The target is 3-hydroxyacyl-CoA dehydrogenase type-2 from Colletotrichum, or possibly one domain of it.

Target sequence, whose residues carry no prefix: MKIEGRTFIVTGGASGIGRGCVNMVILNGGNAAVIDTNSDLGASAATELGTSMKFLHCDINITQSVTNAIKAAVDWAKEAGKPIGGIITAAGIGHSCVARKLNLLDAERVPCSYEHIETVLNVNLRGTLDPIRQLLPHLASVSPEGRDGERVL

Starting antibody Fv, numbered sequentially along its heavy (H:) and light (L:) chains: VH: EVKLVESGGGLVQPGGSLRLACATSGFTFSNYGMSWVRQPPGKALEWLGFIRNKENGYTTEYSASVKGRFTISRDNSQSSLYLQMNTLRAEDSATYYCARMALFLIGVLNYWGQGTLVTVSA VL: DIVMTQSPSSLAVSAGEKVTMNCKSSQSLDDNFYFVMTLAWYQQKPGQSPKLLIYWGKMRASGVPDRFTGSGSGTDFALTISSVQAEDLAVYYCKQSRDLFTFGGGTKLEIK

Modelled complex:
Amino acid sequence: MKIEGRTFIVTGGASGIGRGCVNMVILNGGNAAVIDTNSDLGASAATELGTSMKFLHCDINITQSVTNAIKAAVDWAKEAGKPIGGIITAAGIGHSCVARKLNLLDAERVPCSYEHIETVLNVNLRGTLDPIRQLLPHLASVSPEGRDGERVL
Amino acid sequence: EVKLVESGGGLVQPGGSLRLACATSGFTFSNYGMSWVRQPPGKALEWLGFIRNKENGYTTEYSASVKGRFTISRDNSQSSLYLQMNTLRAEDSATYYCARMALFLIGVLNYWGQGTLVTVSA
Amino acid sequence: DIVMTQSPSSLAVSAGEKVTMNCKSSQSLDDNFYFVMTLAWYQQKPGQSPKLLIYWGKMRASGVPDRFTGSGSGTDFALTISSVQAEDLAVYYCKQSRDLFTFGGGTKLEIK
């Protein structure tokens, strides 16, 4: 996988594992289009990371928000001359009762609400699939020189 | 645009107390962790402690050299950072800087104030 | 506790010369959660506050000239200035951020 000279779209890139992915992209000479909900963090990050990163506000639960963010990321990649190299779907949330360890009881040993479970499933499952499905048409329209077969989702 | 201004330095006797302030502007203060760093005249920089941002619960950490004597606090409504220094000693004489901890550049102090001088002498 | 040792403590060179200064930590500064090196370099010119120069061991901060290069990994790091300018007169500090923060003792660069 080639990172240098390429743009990677990172959902959930402002926090946790997603932030680690952004760091690795930048350290290896790539650009990161960071998709996250926290606009205050986005404004702050622009001055820290310079031209290697672009923050794109997105509510991963809202399809139109995803559409807008993916289009902006693709446009930015064209402007920077660093074609899309892939997408990293690191958006995810946990609750005290529905974390990576998946515990259906919260810290007070009470069952996690179905509302909390639904929220985690929507962000983690739909939030992975929707950005990928929205990016694919943009990759299909890339010129032959940009279709090198090394791109990975 | 980001601005940090320390104040409250001065002359104090050993065993005394002093409260430093760092007034900030040009950024959303609660989103950032803040550090205190000191430098005795002609000596190296010494990190003293930090206070975390809102997301991380405003918790504090201190260097062993000042733990138990110094307290870091913040007033997010006034965008101000504080250092309460108690039981001051001659070796606490230094220029004291506040610094903003970067949000994405983990572990980096990317903006610094001009410093305020503290002199502890009999 | 992570101990940071800088060498040399001072050096003097002529403008245009290449200089290298070193920073050694008592423990690895690799961060396996964020995949970075938790080492930064700061420049402090006479009478001024410190200024961020290098982050993550090798990345130049915004506005830092290309003549400044950070290198190294694990426990051994270096800052190189490829062609020293008069305005580079300063003390250079490394700082670890793997376990709280610790500054090195500094390297004073003088221009002959």

All structures and binding effects described here are predictions, and none comes from a measurement.

Q: What is the predicted effect of L:Y34→F, in CDR-L1, on binding?

A: Negative. The tyrosine rests against the target's R19 and hydrogen-bonds through its backbone to N23. Phenylalanine keeps the ring and drops only the hydroxyl, yet the variant cannot be placed reliably on the target. The polar tip seems to matter, although no specific contact shows why.

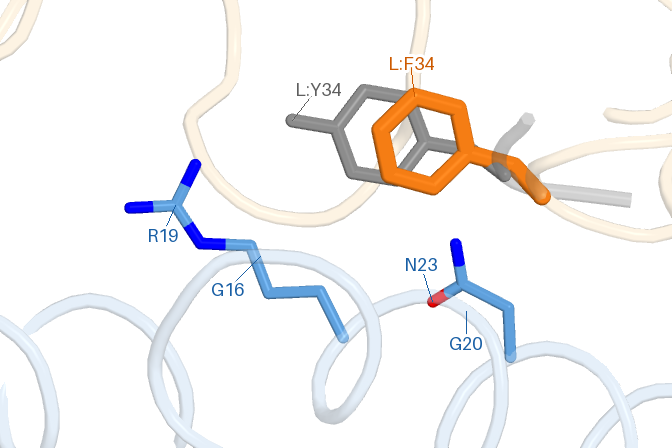
L:Y34→F is shown with the old side chain in gray, the new one in orange, and target residues G16, R19, G20 and N23 in blue. Throughout, dashed lines are the polar contacts of just the one model drawn; the description keeps to bonds found in a majority of the models.

Q: If the starting design acquires L:G57→A, in CDR-L2, which way is binding expected to move?

A: Probably nowhere. Neither glycine nor alanine keeps a steady contact with the target, so the added methyl group appears to have little to gain or disturb. The glycine stays.

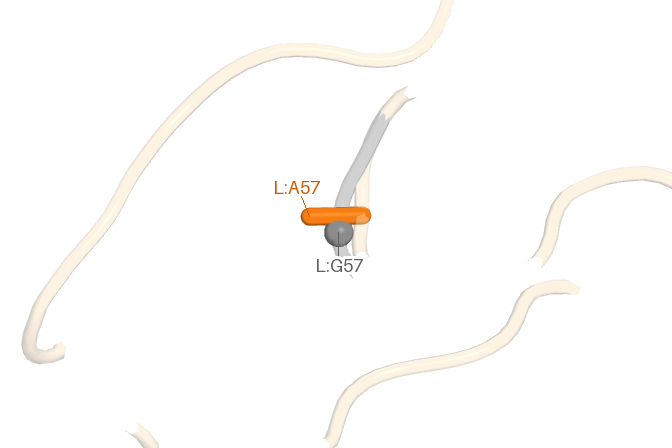
L:G57→A is shown with no target residue close enough to draw.

Q: Would L:Y34→L hurt how this binder sticks to the target?

A: Yes, it is predicted to hurt. Leucine has neither the flat ring nor the hydroxyl of the tyrosine that lies against R19, and no dependable binding arrangement emerges. Since phenylalanine also falls short, hydrophobic bulk alone seems insufficient here.

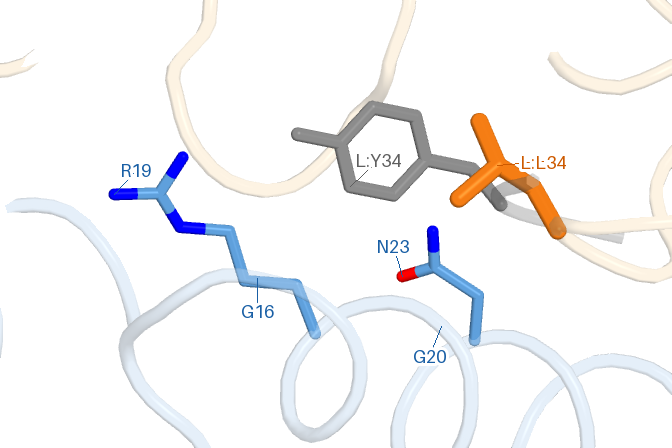
L:Y34→L is shown beside target residues G16, R19, G20 and N23.

Q: Can H:L103→K, in CDR-H3, be regarded as beneficial for engaging the target?

A: No, it is predicted to be detrimental. The leucine touches L41 and S44 while its backbone hydrogen-bonds to R19 and E48. With lysine, the binder's placement becomes uncertain. A long, charged side chain may be hard to accommodate beside the nonpolar L41, even with acidic residues nearby.

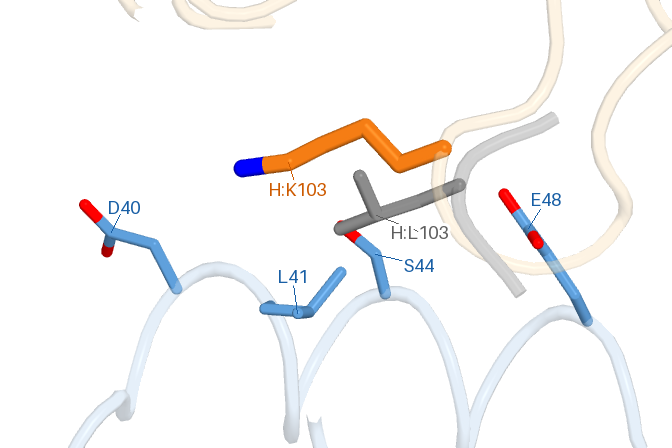
H:L103→K is shown with target residues D40, L41, S44 and E48.

Q: What is H:N31→M, in CDR-H1, likely to do to binding?

A: It is expected to diminish it. The asparagine only grazes D40, and the methionine variant has no clear binding position. A small polar group may suit this acidic edge better than a longer, greasy one, but so faint a contact explains little.

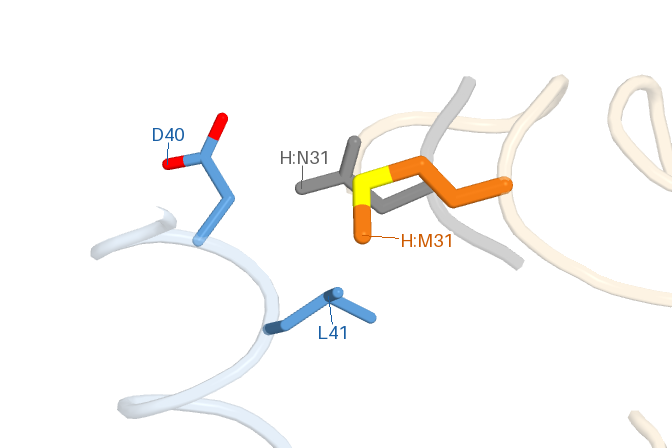
H:N31→M is shown near target residues D40 and L41.

Q: What is the computed effect of H:N110→K, in CDR-H3, on binding?

A: Negative. The asparagine just brushes E48, so a lysine might in principle form a salt bridge there. Instead, the modelled complex becomes too uncertain to interpret. The cause is unclear, but a nearby opposite charge is evidently no guarantee of improvement.

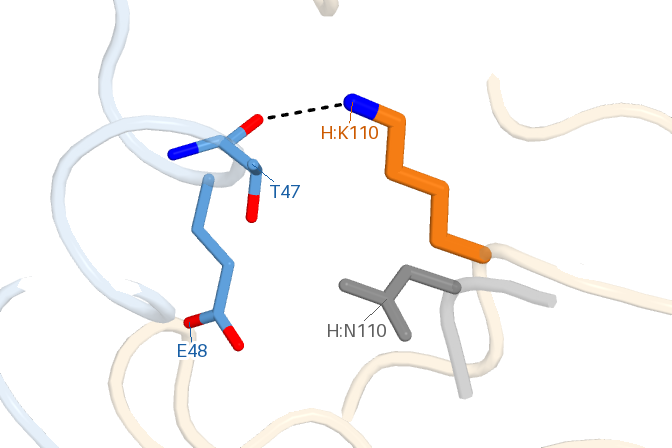
H:N110→K is shown near target residues T47 and E48.

Q: Would L:W56→N, in CDR-L2, weaken the binder's hold on the target?

A: Yes, a weaker hold is predicted. The tryptophan lies across N23 and L27, one helical turn apart, whereas the asparagine variant finds no convincing fit. A small amide probably cannot replace the broad ring as a cover for the hydrophobic L27.

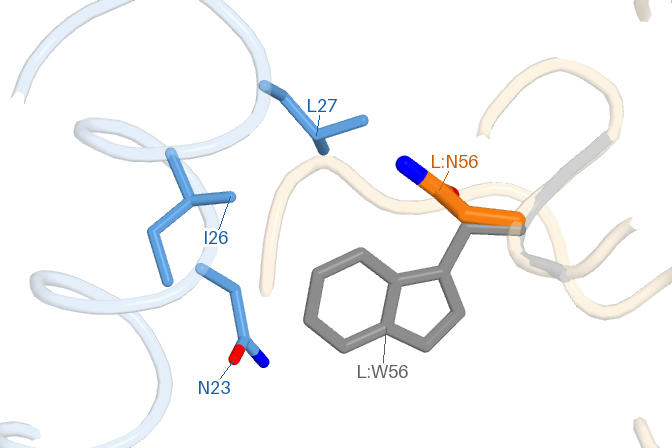
L:W56→N is laid onto the earlier design's pose, with target residues N23, I26 and L27.

Q: Can H:L105→F in CDR-H3, together with L:F35→M in CDR-L1, be considered beneficial?

A: No, the pair is computed to be detrimental. H:L105 sits against E48 and L49, with a backbone hydrogen bond to E48, while L:F35 covers G20 and M24. The variant gives no trustworthy arrangement. The new ring may crowd the heavy-chain site, or methionine may cover the flat surface at G20 less well, but neither can be singled out. The starting design remains the best design so far.

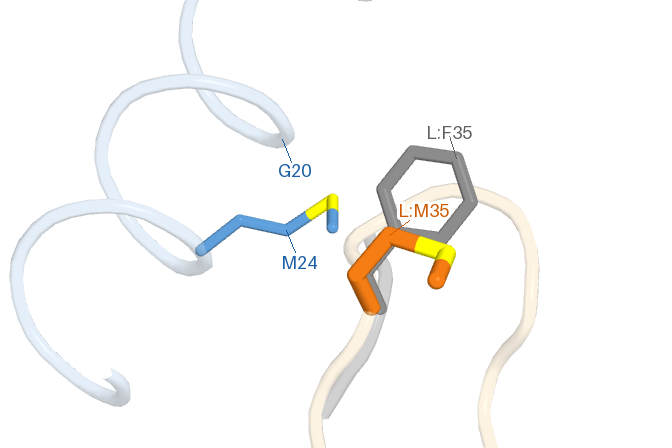
L:F35→M is laid onto the earlier design's pose, with target residues G20 and M24.

Q: What are H:F104→Y and H:L105→I, neighbours in CDR-H3, likely to do to binding together?

A: They are expected to enhance it. Like the phenylalanine, H:Y104 contacts R19, A45 and L49 and bonds through its backbone to E48. It gives up A14 but adds packing against N23 and L41. Its side chain also hydrogen-bonds to N23 and the backbone of R19, and its own backbone bonds to R19. H:I105 keeps the leucine's contacts.

Elsewhere, L:Y55 and L:W56 now reach L49, and L:K58 bonds to the backbone of L27, while H:Y32 loses its packing against S44. The hydroxyl plausibly satisfies polar groups in a partly hydrophobic site, though neither substitution is tested alone. Both are carried forward.

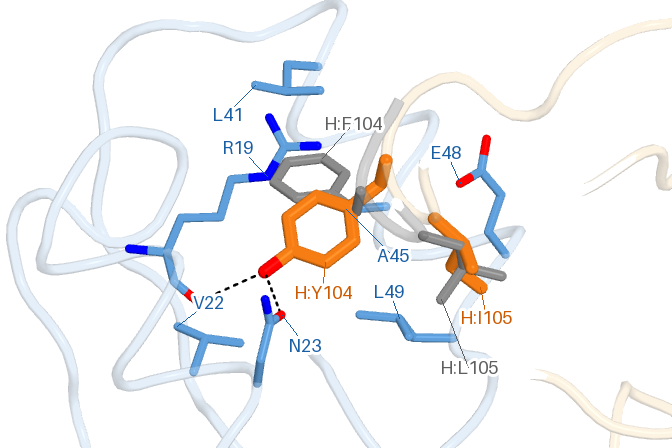
H:F104→Y and H:L105→I are shown among target residues R19, V22, N23, L41, A45, E48 and L49.

Q: If the best design so far acquires L:V36→I, in CDR-L1, which way would predicted binding move?

A: Downward, most likely. Isoleucine touches N23 just as valine does, so its extra carbon gains no new partner. Meanwhile, H:Y104 loses its backbone hydrogen bond to R19, suggesting that the added bulk shifts the neighbouring fit. Valine stays.

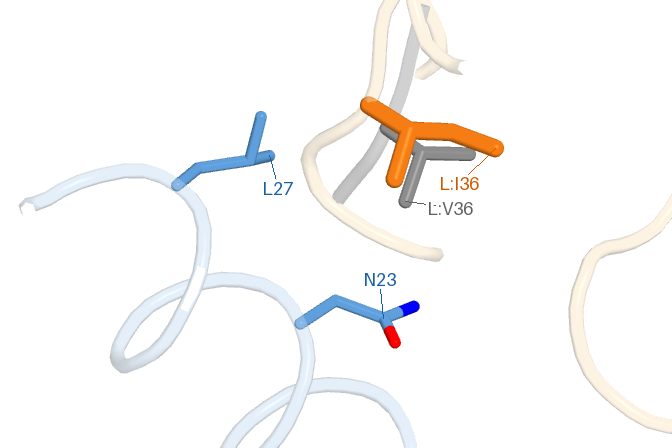
L:V36→I is shown beside target residues N23 and L27.

Q: What is the modelled effect of L:F33→Q, in CDR-L1, on binding?

A: Positive. Neither residue makes lasting contact with the target, so the contacts do not explain the gain. A polar amide may simply suit this part of the loop better than a hydrophobic ring. The substitution joins the best design so far.

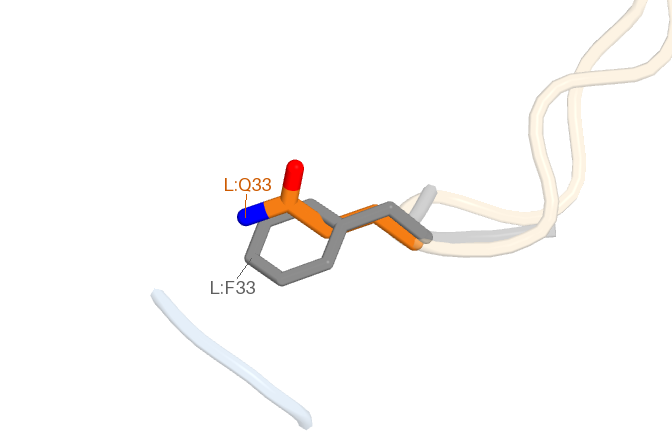
L:F33→Q is shown with no target residue near enough to appear.

Q: Suppose the best design so far takes on H:Y104→K. Which way is binding expected to move?

A: Sharply downward. The tyrosine packs against R19, N23, L41, A45 and L49 and hydrogen-bonds to N23, bridging two helices. With lysine, no reliable placement remains. A flexible chain probably cannot fill the ring's space, and its positive charge may be unwelcome near R19.

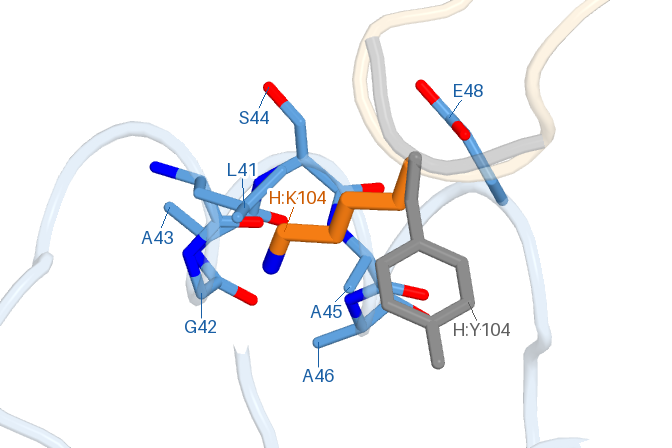
H:Y104→K is laid onto the earlier design's pose, with target residues including L41, S44, A45 and E48.

Q: Would H:L103→A hurt how the binder sticks to the target?

A: No, it is actually predicted to help. Alanine gives up the leucine's contacts with L41 and S44 but keeps the backbone hydrogen bond to E48. Taken with the earlier lysine result, this suggests that the position works mainly through its backbone, and that a small side chain lets the loop settle more easily. Alanine is carried forward.

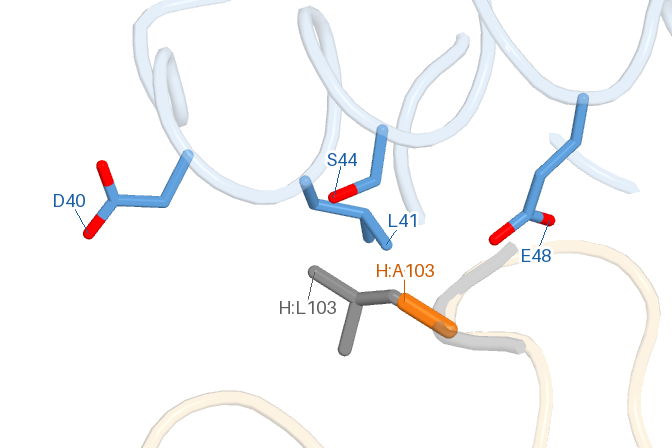
H:L103→A is shown with target residues D40, L41, S44 and E48.

Q: Can H:N31→H in CDR-H1, combined with H:A102→K in CDR-H3, be regarded as beneficial?

A: No, the pair is predicted to be strongly detrimental. Histidine grazes D40 as asparagine does, and lysine presses against E48, which alanine hardly reaches. However, H:Y32 loses its hydrogen bond to S44, H:Y104 its packing against N23, and L:Y55 its contact with L49. The longer lysine may wedge the surfaces apart, but the histidine could also contribute. Neither is kept.

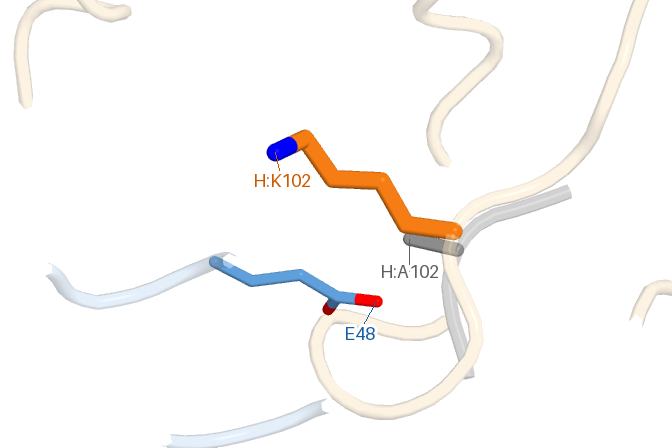
H:A102→K is shown beside target residue E48.

Q: What is H:Y104→I likely to do to binding?

A: It is expected to diminish it greatly. Isoleucine keeps the backbone bond to E48 and lies against L41, S44, A45, E48 and L49, all on one helix. The tyrosine's links to R19 and N23 on the other helix disappear, and L:Y55 and L:W56 both lose L49. A short, nonpolar side chain apparently cannot span the site, so tyrosine stays.

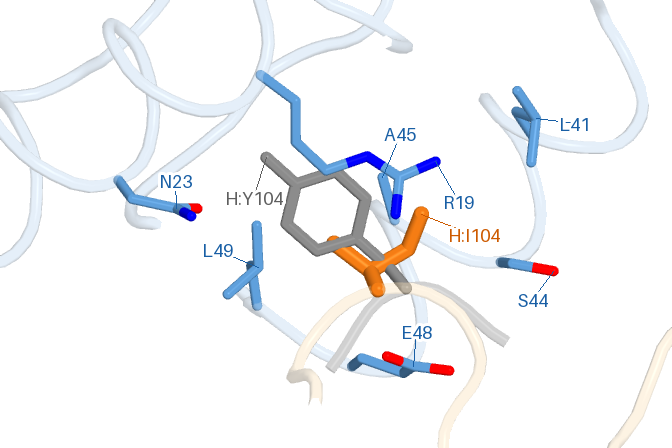
H:Y104→I is shown among target residues R19, N23, L41, S44, A45, E48 and L49.

The best design overall carries H:L103→A, H:F104→Y, H:L105→I and L:F33→Q. It is predicted to bind far better than the starting design, with moderate confidence in the modelled interface.

Its sequence is: VH: EVKLVESGGGLVQPGGSLRLACATSGFTFSNYGMSWVRQPPGKALEWLGFIRNKENGYTTEYSASVKGRFTISRDNSQSSLYLQMNTLRAEDSATYYCARMAAYIIGVLNYWGQGTLVTVSA VL: DIVMTQSPSSLAVSAGEKVTMNCKSSQSLDDNQYFVMTLAWYQQKPGQSPKLLIYWGKMRASGVPDRFTGSGSGTDFALTISSVQAEDLAVYYCKQSRDLFTFGGGTKLEIK

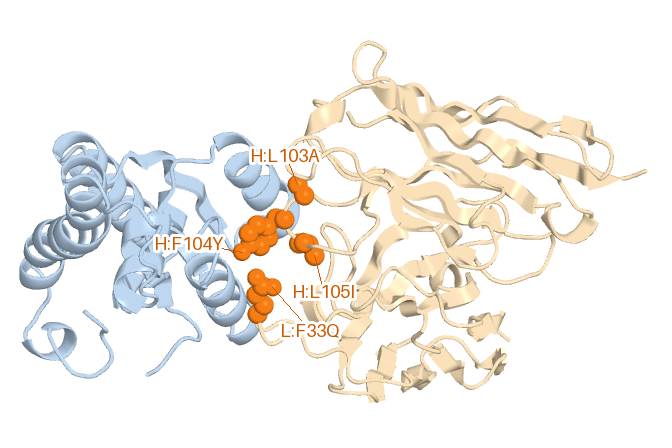
The whole final complex is shown with the target in pale blue, the binder in pale orange, and the side chains that differ from the start as orange spheres.

Against this target, the predictions favor a binder that bridges the helix bearing R19, N23 and L27 and the helix running from D40 to L49. At the centre they favor H:Y104, whose ring reaches both helices and whose hydroxyl finds polar partners. It is flanked by a small H:A103 and an aliphatic H:I105, and all three backbones bond to E48. H:I106 rests against R19, and H:Y32 hydrogen-bonds to S44.

On the light chain, the favored design keeps the aromatics L:Y34 against R19, L:F35 over G20 and M24, and L:W56 across N23, L27 and L49, with a compact L:V36 at N23. L:Y55 adds cover for L49, and L:K58 and L:M59 for L27, while a polar L:Q33 is preferred away from the contact surface. The predictions disfavor lysine at the CDR-H3 positions tried, extra bulk at L:V36, and any tested loss of the ring or hydroxyl at H:Y104 and L:Y34, or of the ring at L:W56.